# Recognition of the MTH538 TIR-like domain by an antibody Fv

The surface that this antibody Fv covered on the bacterial MTH538 TIR-like domain was a helical stretch bordered by loops. In the starting design, the heavy chain lay across its nonpolar side chains and a lysine, while the light chain met a pair of glutamates. All structures and effects described here were computed by a predictive model, and none was measured.

Target sequence: MDFSNYTLYTSGLKGSEATFGEEAEKLGIQEVVYSFEGHKLYRDKNVRILDKNQLERGDISMELASRMLNRTYYETDKIRKVLQTIFHMINSGHQVFVVGSIQEDGSVKGGTGWAVELAKMFNRPLHVFDQPTKAWYTWKGQWQEDSPRIEYETFVGSGTRYLSDAGRNAISQLFIDSFKS

Starting Fv: VH: QVQLVQSGAEVKKPGASVKVSCRASGYTFLFRLISWVRQAPGQGLEWMGWIFPNMSLADYSQKLQGRVTMTTDTSTNTVYMELRTLQSDDTAVYYCARDDGAVWLGTEYSGLDVWGQGTTVTVSS VL: DVVMTQSPLSLPVTLGQPASISCRSSQSLVGRYGRTYLNWFQQGPGQSPRRLIYKASNRDSGVPDRFSGSGSGTDFTLKISRVEAEDVGVYYCMQYLHPPYTFGGGTKVEIK

Folding the sequences together gives this model.
């Protein structure tokens, strides 16, 4: 089967993003991997290296996300570039899928929480598989348990590098439910 | 209790490599940077680089670029620093040190709050 | 590279008297958001460095209040109001804004 009109955006990380990429490849879905010079990648399909001007385009949005999360928008050069790359993923894909851990305050744990906050700010269709509860949730001003589908031709696959068996199965089942009917 | 415990002293010949370990305990290993700093006998401190274990992302001082590699083993909360093509002026005590700030999670960071005990590396012919 | 210049290089001091160490950076250490990225460390004989002061003026936990840091931009001072025997060692400033992170050359504090 060939779904070449669909595009998955990731940043090429191990775990969740790699699993999204593996599932997309099986179905002929296009991939775009955003990165920056000097970054070691796990998955290197159709890599787009962001230059200084491109990296900086998202800085205002990242500063707002920093305030919403009450987290530091790091000044350390390579750490900041990782965060700037997250902006480009979310800016490019419409529907957002994440594997992670939803926290008591509604944020998502770890670096993945930056992607989630941008998706909320941009009012994107946003879905998180919460590894502790082993369920998908959709953001509707609060997290609501759901069974989402990939419904848009551009979408983001993101999440923790520390993918559980449940998380891996959830990504695989998402693609099955979306494309194999 | 936060601790960084380093591997033991090493004696090497010029041209060899050395790999020093730094085992972390008492905090969330994945979310804090670990730097390496060296000190030649009777000299000051020289920063070598840092590694962020969560992403295995590293940045090295330009002086050492191409000769140094930092890696992690997250199953043992251990950072490794490998320095290749050793010369006599690489003789030093090598320290690992933690950045206090939790990357992704913290609101502040303040740099190098906990240090390992140091590892003496001697390069002699 | 940012050059960190400390003075004096050697500081003999009488017990109970004040000591003052200067650190100057070749570039501003104030980041995009107004934070100052300057730390002070103490290294006793045969020991690992220990952080005393972070962000120019904040004492680390367990550091006696006789230690104080001040300064902003490029000029920084560490003061010890009354030197005690345990204060001997080498003191280093460090900037951590501009990679590569760099240390001052050190100031050796000794009891006369």

Residues are numbered sequentially along each chain, not by an antibody convention. Each candidate was compared with its parent, the best design up to that point.

## 1. Heavy-chain L57Y + light-chain G31E

The pair L57Y + G31E was flagged as probably binding far more loosely than the parent. Heavy-chain Leu57, in CDR-H2, had rested against target Lys78, and light-chain Gly31, in CDR-L1, had grazed target Glu75. The candidate could not be placed reliably on the target. A bulky ring at the first site or an acid facing an acid at the second might have been responsible, and neither substitution was kept.

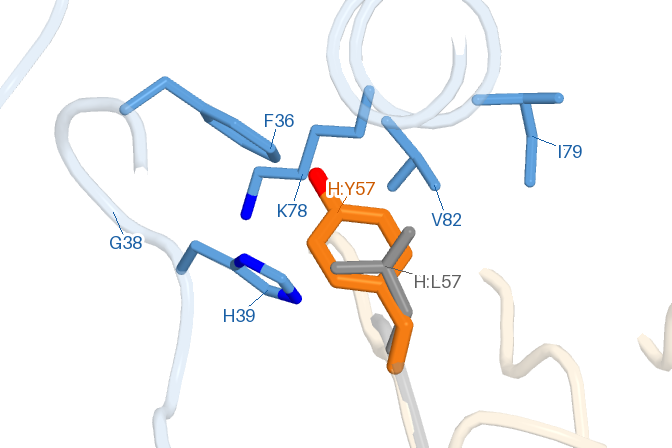
Heavy-chain L57Y near target Phe36, His39 and Lys78, overlaid on the parent's pose, with the old side chain gray, the new one orange and target residues blue. Throughout, dashed lines are the polar contacts of just the one model drawn; a bond that most other predictions lack is treated as absent in the text.

## 2. Heavy-chain L57Q

The L57Q mutant was expected to bind much less avidly than the parent. Glutamine offered a polar amide where leucine had laid a branched hydrocarbon against target Lys78, and no dependable binding mode emerged. Lysine has a long aliphatic stem beneath its charge, which plausibly preferred a nonpolar neighbor. Leucine stayed.

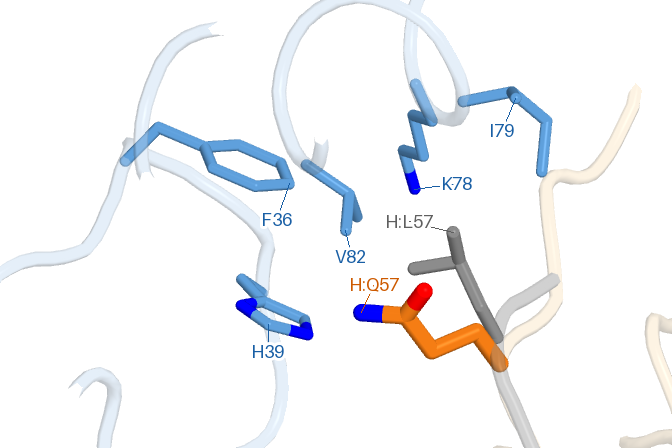
Heavy-chain L57Q overlaid on the parent's pose, beside target Phe36, His39 and Lys78.

## 3. Heavy-chain G106Y

Bearing G106Y in CDR-H3, the Fv was predicted to bind far less strongly. The backbone of heavy-chain Gly106 had formed a hydrogen bond with target Thr72, whereas the candidate's position on the target was uncertain. Glycine permits close approach and unusual backbone angles, and tyrosine may have denied the loop either. Glycine was retained.

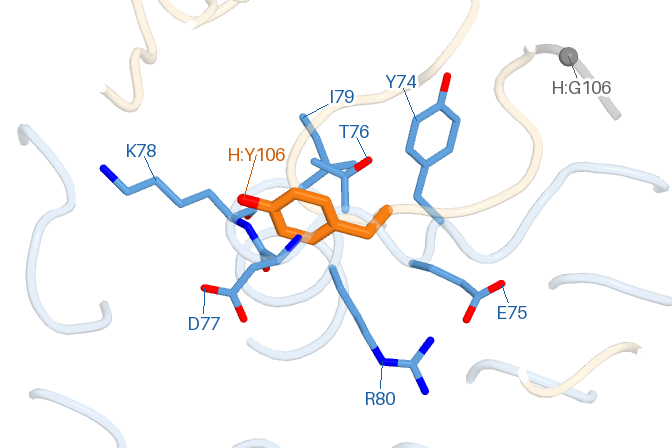
Heavy-chain G106Y overlaid on the parent's pose, with target Tyr74 through Arg80.

## 4. Heavy-chain N54D + M55V

The CDR-H2 pair N54D + M55V emerged as probably tighter than the parent. Val55 preserved methionine's contacts with target Leu13 and Val82 and added a backbone hydrogen bond to target His39. Asp54 only brushed target Arg161, losing the backbone hydrogen bond that Asn54 had made, but heavy-chain Pro53 and Ser56 now both hydrogen-bonded to that arginine. Heavy-chain Phe31 also reached target Gly110, while heavy-chain Val103 left target Ile79.

The loop seemed to have settled into a better fit, although neither substitution could be credited alone. This candidate became the parent.

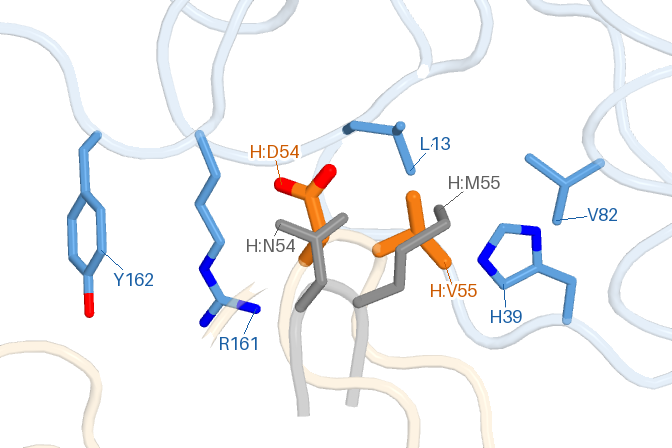
Heavy-chain N54D + M55V with target Leu13, His39, Val82 and Arg161.

## 5. Heavy-chain V103Y

The V103Y mutant was expected to bind about as well as the parent. In CDR-H3, tyrosine kept valine's contact with target Tyr74, reached target Ile79 and hydrogen-bonded to target Thr76. Light-chain Tyr37, however, lost its hydrogen bond to target Glu75. The gains and the loss may have cancelled, and the parent was unchanged.

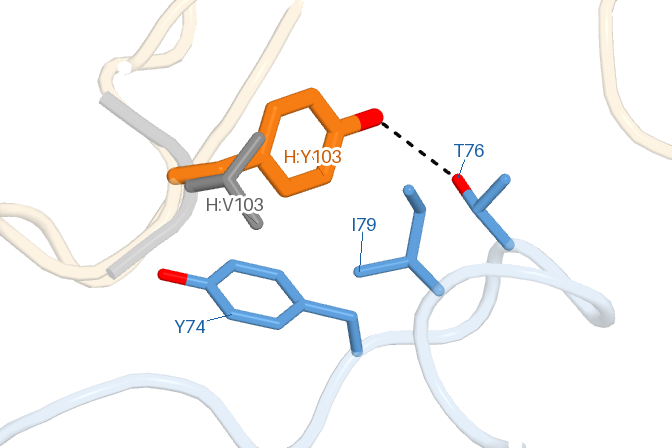
Heavy-chain V103Y with target Tyr74, Thr76 and Ile79.

## 6. Heavy-chain F52V

With F52V in CDR-H2, the Fv was predicted to bind much less strongly. Valine still touched target Ile79, and heavy-chain Leu57 and Val103 gained contacts with target Val82 and Ile79, respectively. Yet heavy-chain Pro53 lost its hydrogen bond to target Arg161, and heavy-chain Val55 lost both its contact with target Leu13 and its bond to His39. The phenyl ring had apparently braced the surrounding loop, and it was kept.

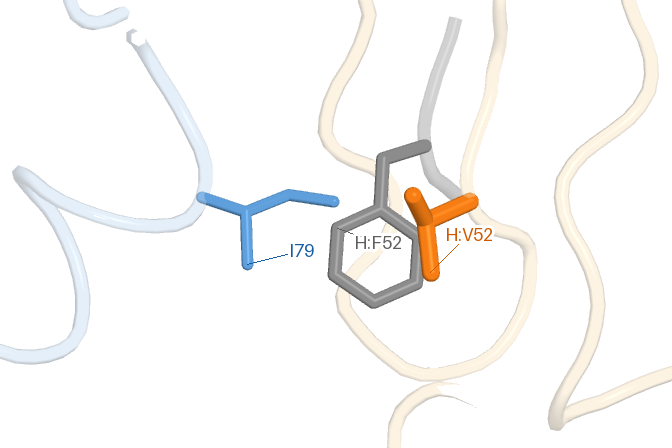
Heavy-chain F52V beside target Ile79.

## 7. Heavy-chain V55A + light-chain G31Y

The combination V55A + G31Y was flagged as probably far looser than the parent, and it yielded no trustworthy complex. Alanine shortened a heavy-chain side chain that had touched target Leu13 and Val82, while tyrosine added light-chain bulk near target Glu75. Either lost nonpolar contact or crowding could have explained the result. Both were dropped.

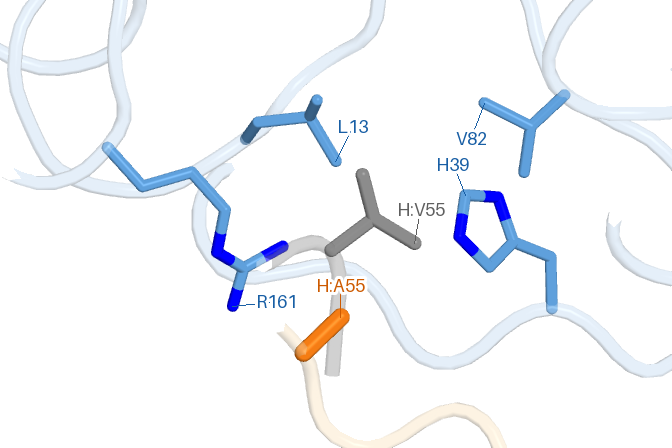
Heavy-chain V55A with target Leu13, His39, Val82 and Arg161.

## 8. Heavy-chain L57F

The L57F mutant was expected to bind far less avidly than the parent. Heavy-chain Leu57 by now nestled among target Phe36, His39 and Lys78, and with phenylalanine there the docking became unreliable. Since both a polar amide and a nonpolar ring had fared poorly, the site appeared to select for shape as well as hydrophobicity. Leucine again remained.

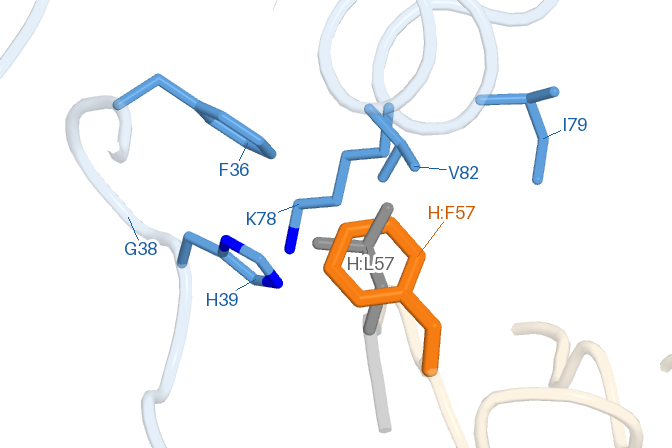
Heavy-chain L57F among target Phe36, His39 and Lys78.

## 9. Heavy-chain F52Y + L105I

Carrying F52Y + L105I, the Fv was predicted to bind much less strongly. Phe52 had leaned on target Ile79, and Leu105, in CDR-H3, had lightly touched target Asn70 and Arg71. No convincing complex was obtained. An added hydroxyl in nonpolar surroundings or branching nearer the loop backbone might have interfered, but the two could not be separated, and neither was adopted.

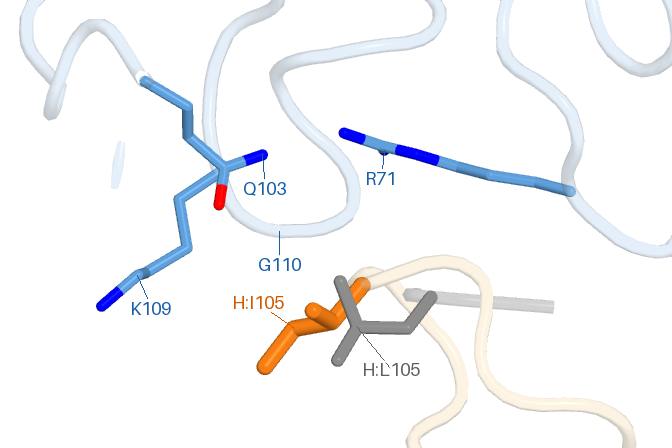
Heavy-chain L105I near target Arg71, Lys109 and Gly110.

## 10. Heavy-chain E108M

E108M, in CDR-H3, emerged as probably far tighter than the parent. Glutamate had only skimmed target Thr72, and methionine only skimmed target Glu75. The clearer changes lay elsewhere in the loop: Val103 regained target Ile79, Trp104 added a backbone hydrogen bond to target Trp114, and Leu105 settled against target Arg71. Removing a negative charge near the target's Glu75 may have let the loop seat more closely. This candidate became the parent.

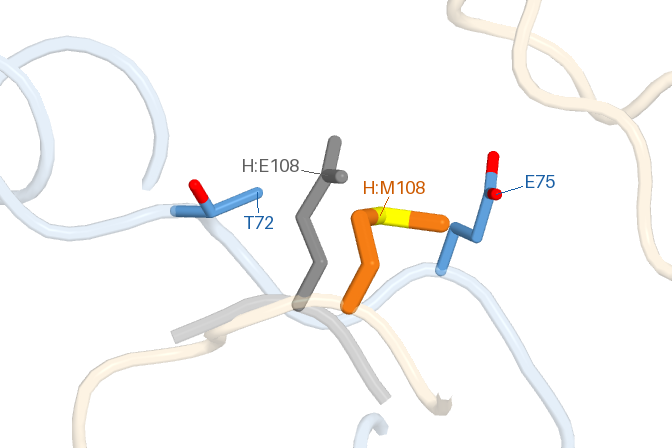
Heavy-chain E108M with target Thr72 and Glu75.

## 11. Heavy-chain L105F + light-chain Y101H

The L105F + Y101H mutant was expected to bind much less avidly than the parent, and its placement was uncertain. Heavy-chain Leu105 had lain against target Arg71 and shared a backbone hydrogen bond with Thr72, an arrangement that a rigid ring might have disturbed. Light-chain Tyr101, in CDR-L3, had made no consistent target contact but could have supported neighboring loops. The cause remained unresolved, and both were discarded.

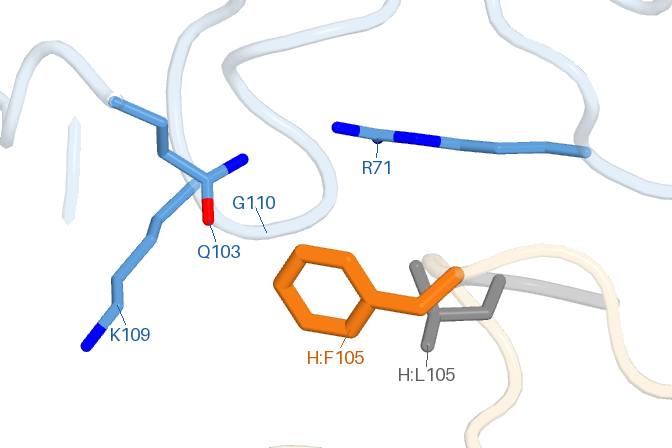
Heavy-chain L105F near target Arg71, Lys109 and Gly110.

## 12. Heavy-chain Y109L

Bearing Y109L in CDR-H3, the Fv was predicted to bind far less strongly. Neither the parent's tyrosine nor the new leucine touched the target consistently. Nevertheless, heavy-chain Val55 lost side-chain contact with target His39, and heavy-chain Leu105 drew away from target Arg71. The tyrosine, which was retained, probably helped to hold the binding loops in position.

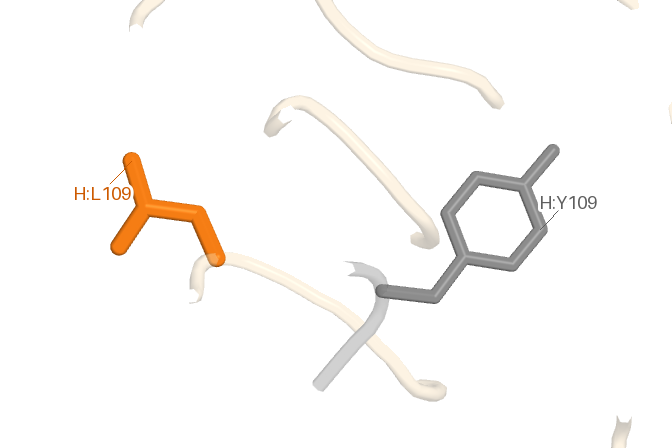
Heavy-chain Y109L, with the parent overlaid on the new pose and no target residue near enough to draw.

## 13. Heavy-chain F52Y + L57D

The pair F52Y + L57D was flagged as probably much looser than the parent, with no reliable binding mode. It added polarity to two CDR-H2 side chains, one facing target Ile79 and the other target Phe36, His39 and Lys78. Aspartate might in principle have paired with the lysine, but burying a charge in leucine's place was probably costly. Its share of the loss was unknown, and the parent stood.

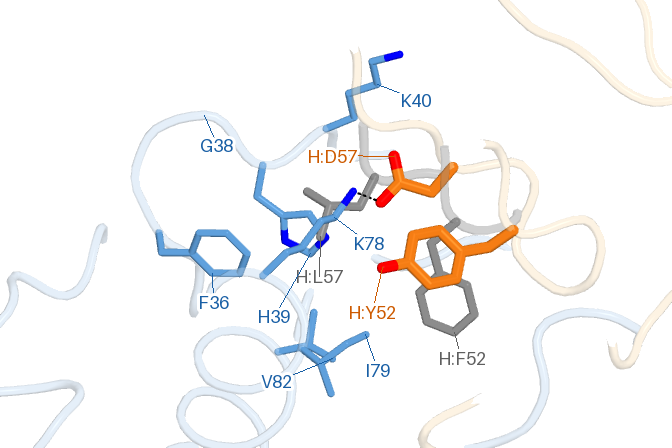
Heavy-chain F52Y + L57D with target Phe36, His39, Lys78 and Ile79.

## 14. Heavy-chain W104L

The W104L mutant was expected to bind far less avidly than the parent. The CDR-H3 tryptophan had covered target Val82, Leu83, Gly110 and Gly111, with backbone hydrogen bonds to Arg71 and Trp114. The leucine candidate could not be docked with confidence and was set aside. Glycines leave room for a broad, flat ring, and leucine was probably too small to fill it.

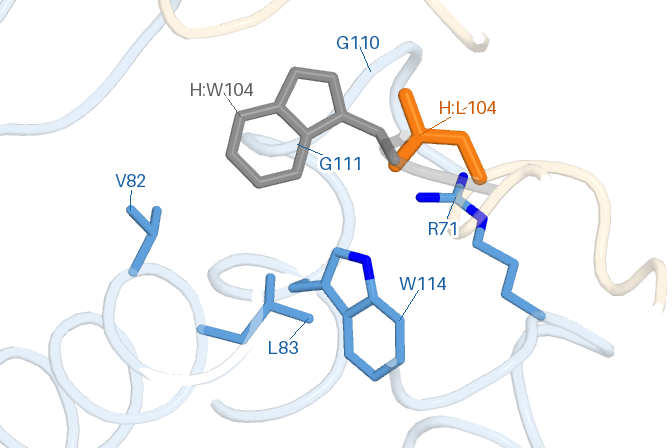
Heavy-chain W104L with target Val82, Leu83, Gly110, Gly111 and Trp114.

## 15. Heavy-chain W104F

With W104F, the Fv was predicted to bind much less strongly, and again no dependable complex formed. Aromatic character alone was evidently insufficient against target Val82, Leu83 and the two glycines. Together with the leucine result, this suggested a need for the full indole, with its larger surface and its NH donor. Tryptophan stayed.

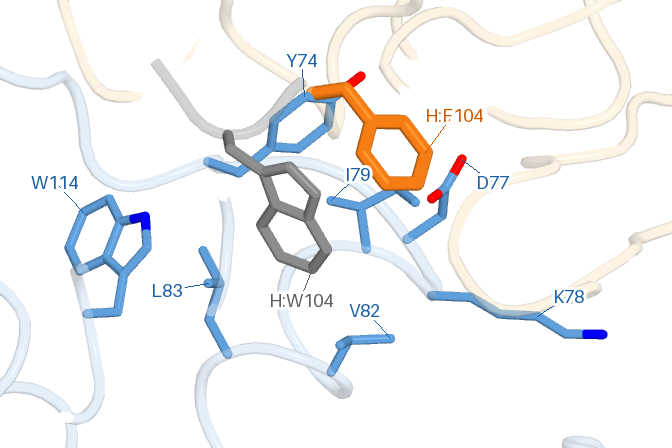
Heavy-chain W104F overlaid on the parent's pose, near target Ile79, Val82, Leu83 and Trp114.

## 16. Heavy-chain D99A + A102S

The CDR-H3 pair D99A + A102S emerged as probably tighter than the parent. Neither position touched the target consistently before or after, so contacts did not explain the gain. Removal of a charge or a change in the loop's preferred shape was a possible cause. Both substitutions were carried forward.

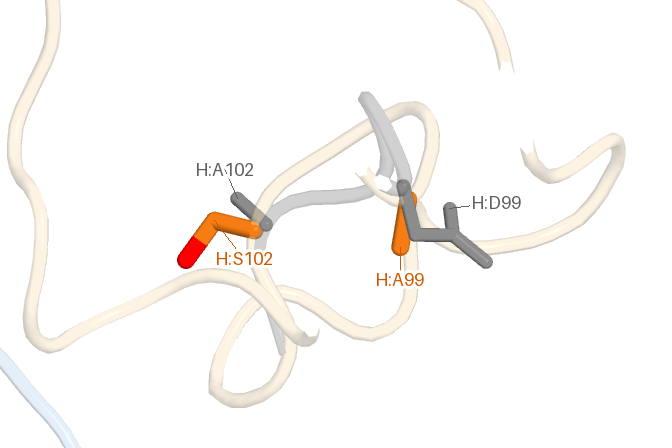
Heavy-chain D99A + A102S, with no target residue near enough to draw.

## The resulting design

The best design overall was candidate 16, carrying heavy-chain N54D + M55V + D99A + A102S + E108M and the original light chain. Its interface was modelled with confidence, and it was predicted to bind far more strongly than the starting Fv.

Final Fv: VH: QVQLVQSGAEVKKPGASVKVSCRASGYTFLFRLISWVRQAPGQGLEWMGWIFPDVSLADYSQKLQGRVTMTTDTSTNTVYMELRTLQSDDTAVYYCARADGSVWLGTMYSGLDVWGQGTTVTVSS VL: DVVMTQSPLSLPVTLGQPASISCRSSQSLVGRYGRTYLNWFQQGPGQSPRRLIYKASNRDSGVPDRFSGSGSGTDFTLKISRVEAEDVGVYYCMQYLHPPYTFGGGTKVEIK

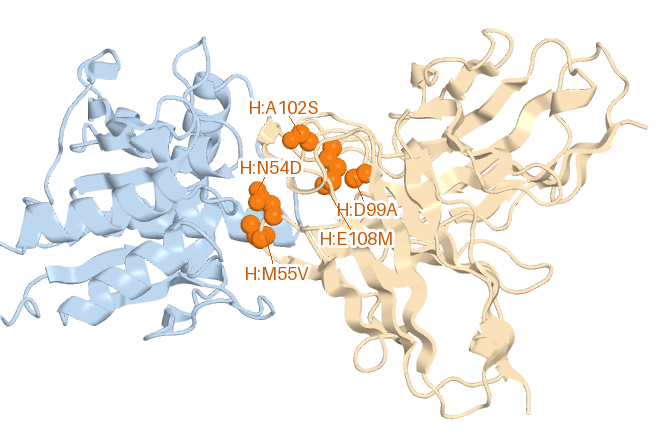
The final complex, with the target pale blue, the Fv pale orange and side chains that differ from the start as orange spheres.

## What the predictions favored

The predictions favored a nonpolar heavy-chain core with closely matched shapes: tryptophan at 104 over target Val82, Leu83, Gly110 and Gly111; phenylalanine at 52 against Ile79; and leucine at 57 among Phe36, His39 and Lys78. Valine at 55 suited target Leu13 and Val82, although it was never tested alone.

Polar contacts surrounded this core. Heavy-chain residues 53, 54 and 56 hydrogen-bonded to target Arg161, and heavy-chain Asp59 formed a salt bridge with target Lys78. Light-chain Tyr33 and Tyr37 hydrogen-bonded to target Glu63 and Glu75. Asp59 and these two tyrosines were never varied, so their importance was inferred from the structures alone.

Within CDR-H3, the predictions favored methionine over glutamate at 108, where it finally rested against target Tyr74, along with glycine at 106, tyrosine at 109 and the Ala99 and Ser102 pair. Position 103 accepted valine or tyrosine. The heavy-chain changes to avoid were smaller side chains at 52 or 104, polar or aromatic ones at 57, bulk at 106, and loss of the ring at 109, even where that ring lay clear of the target.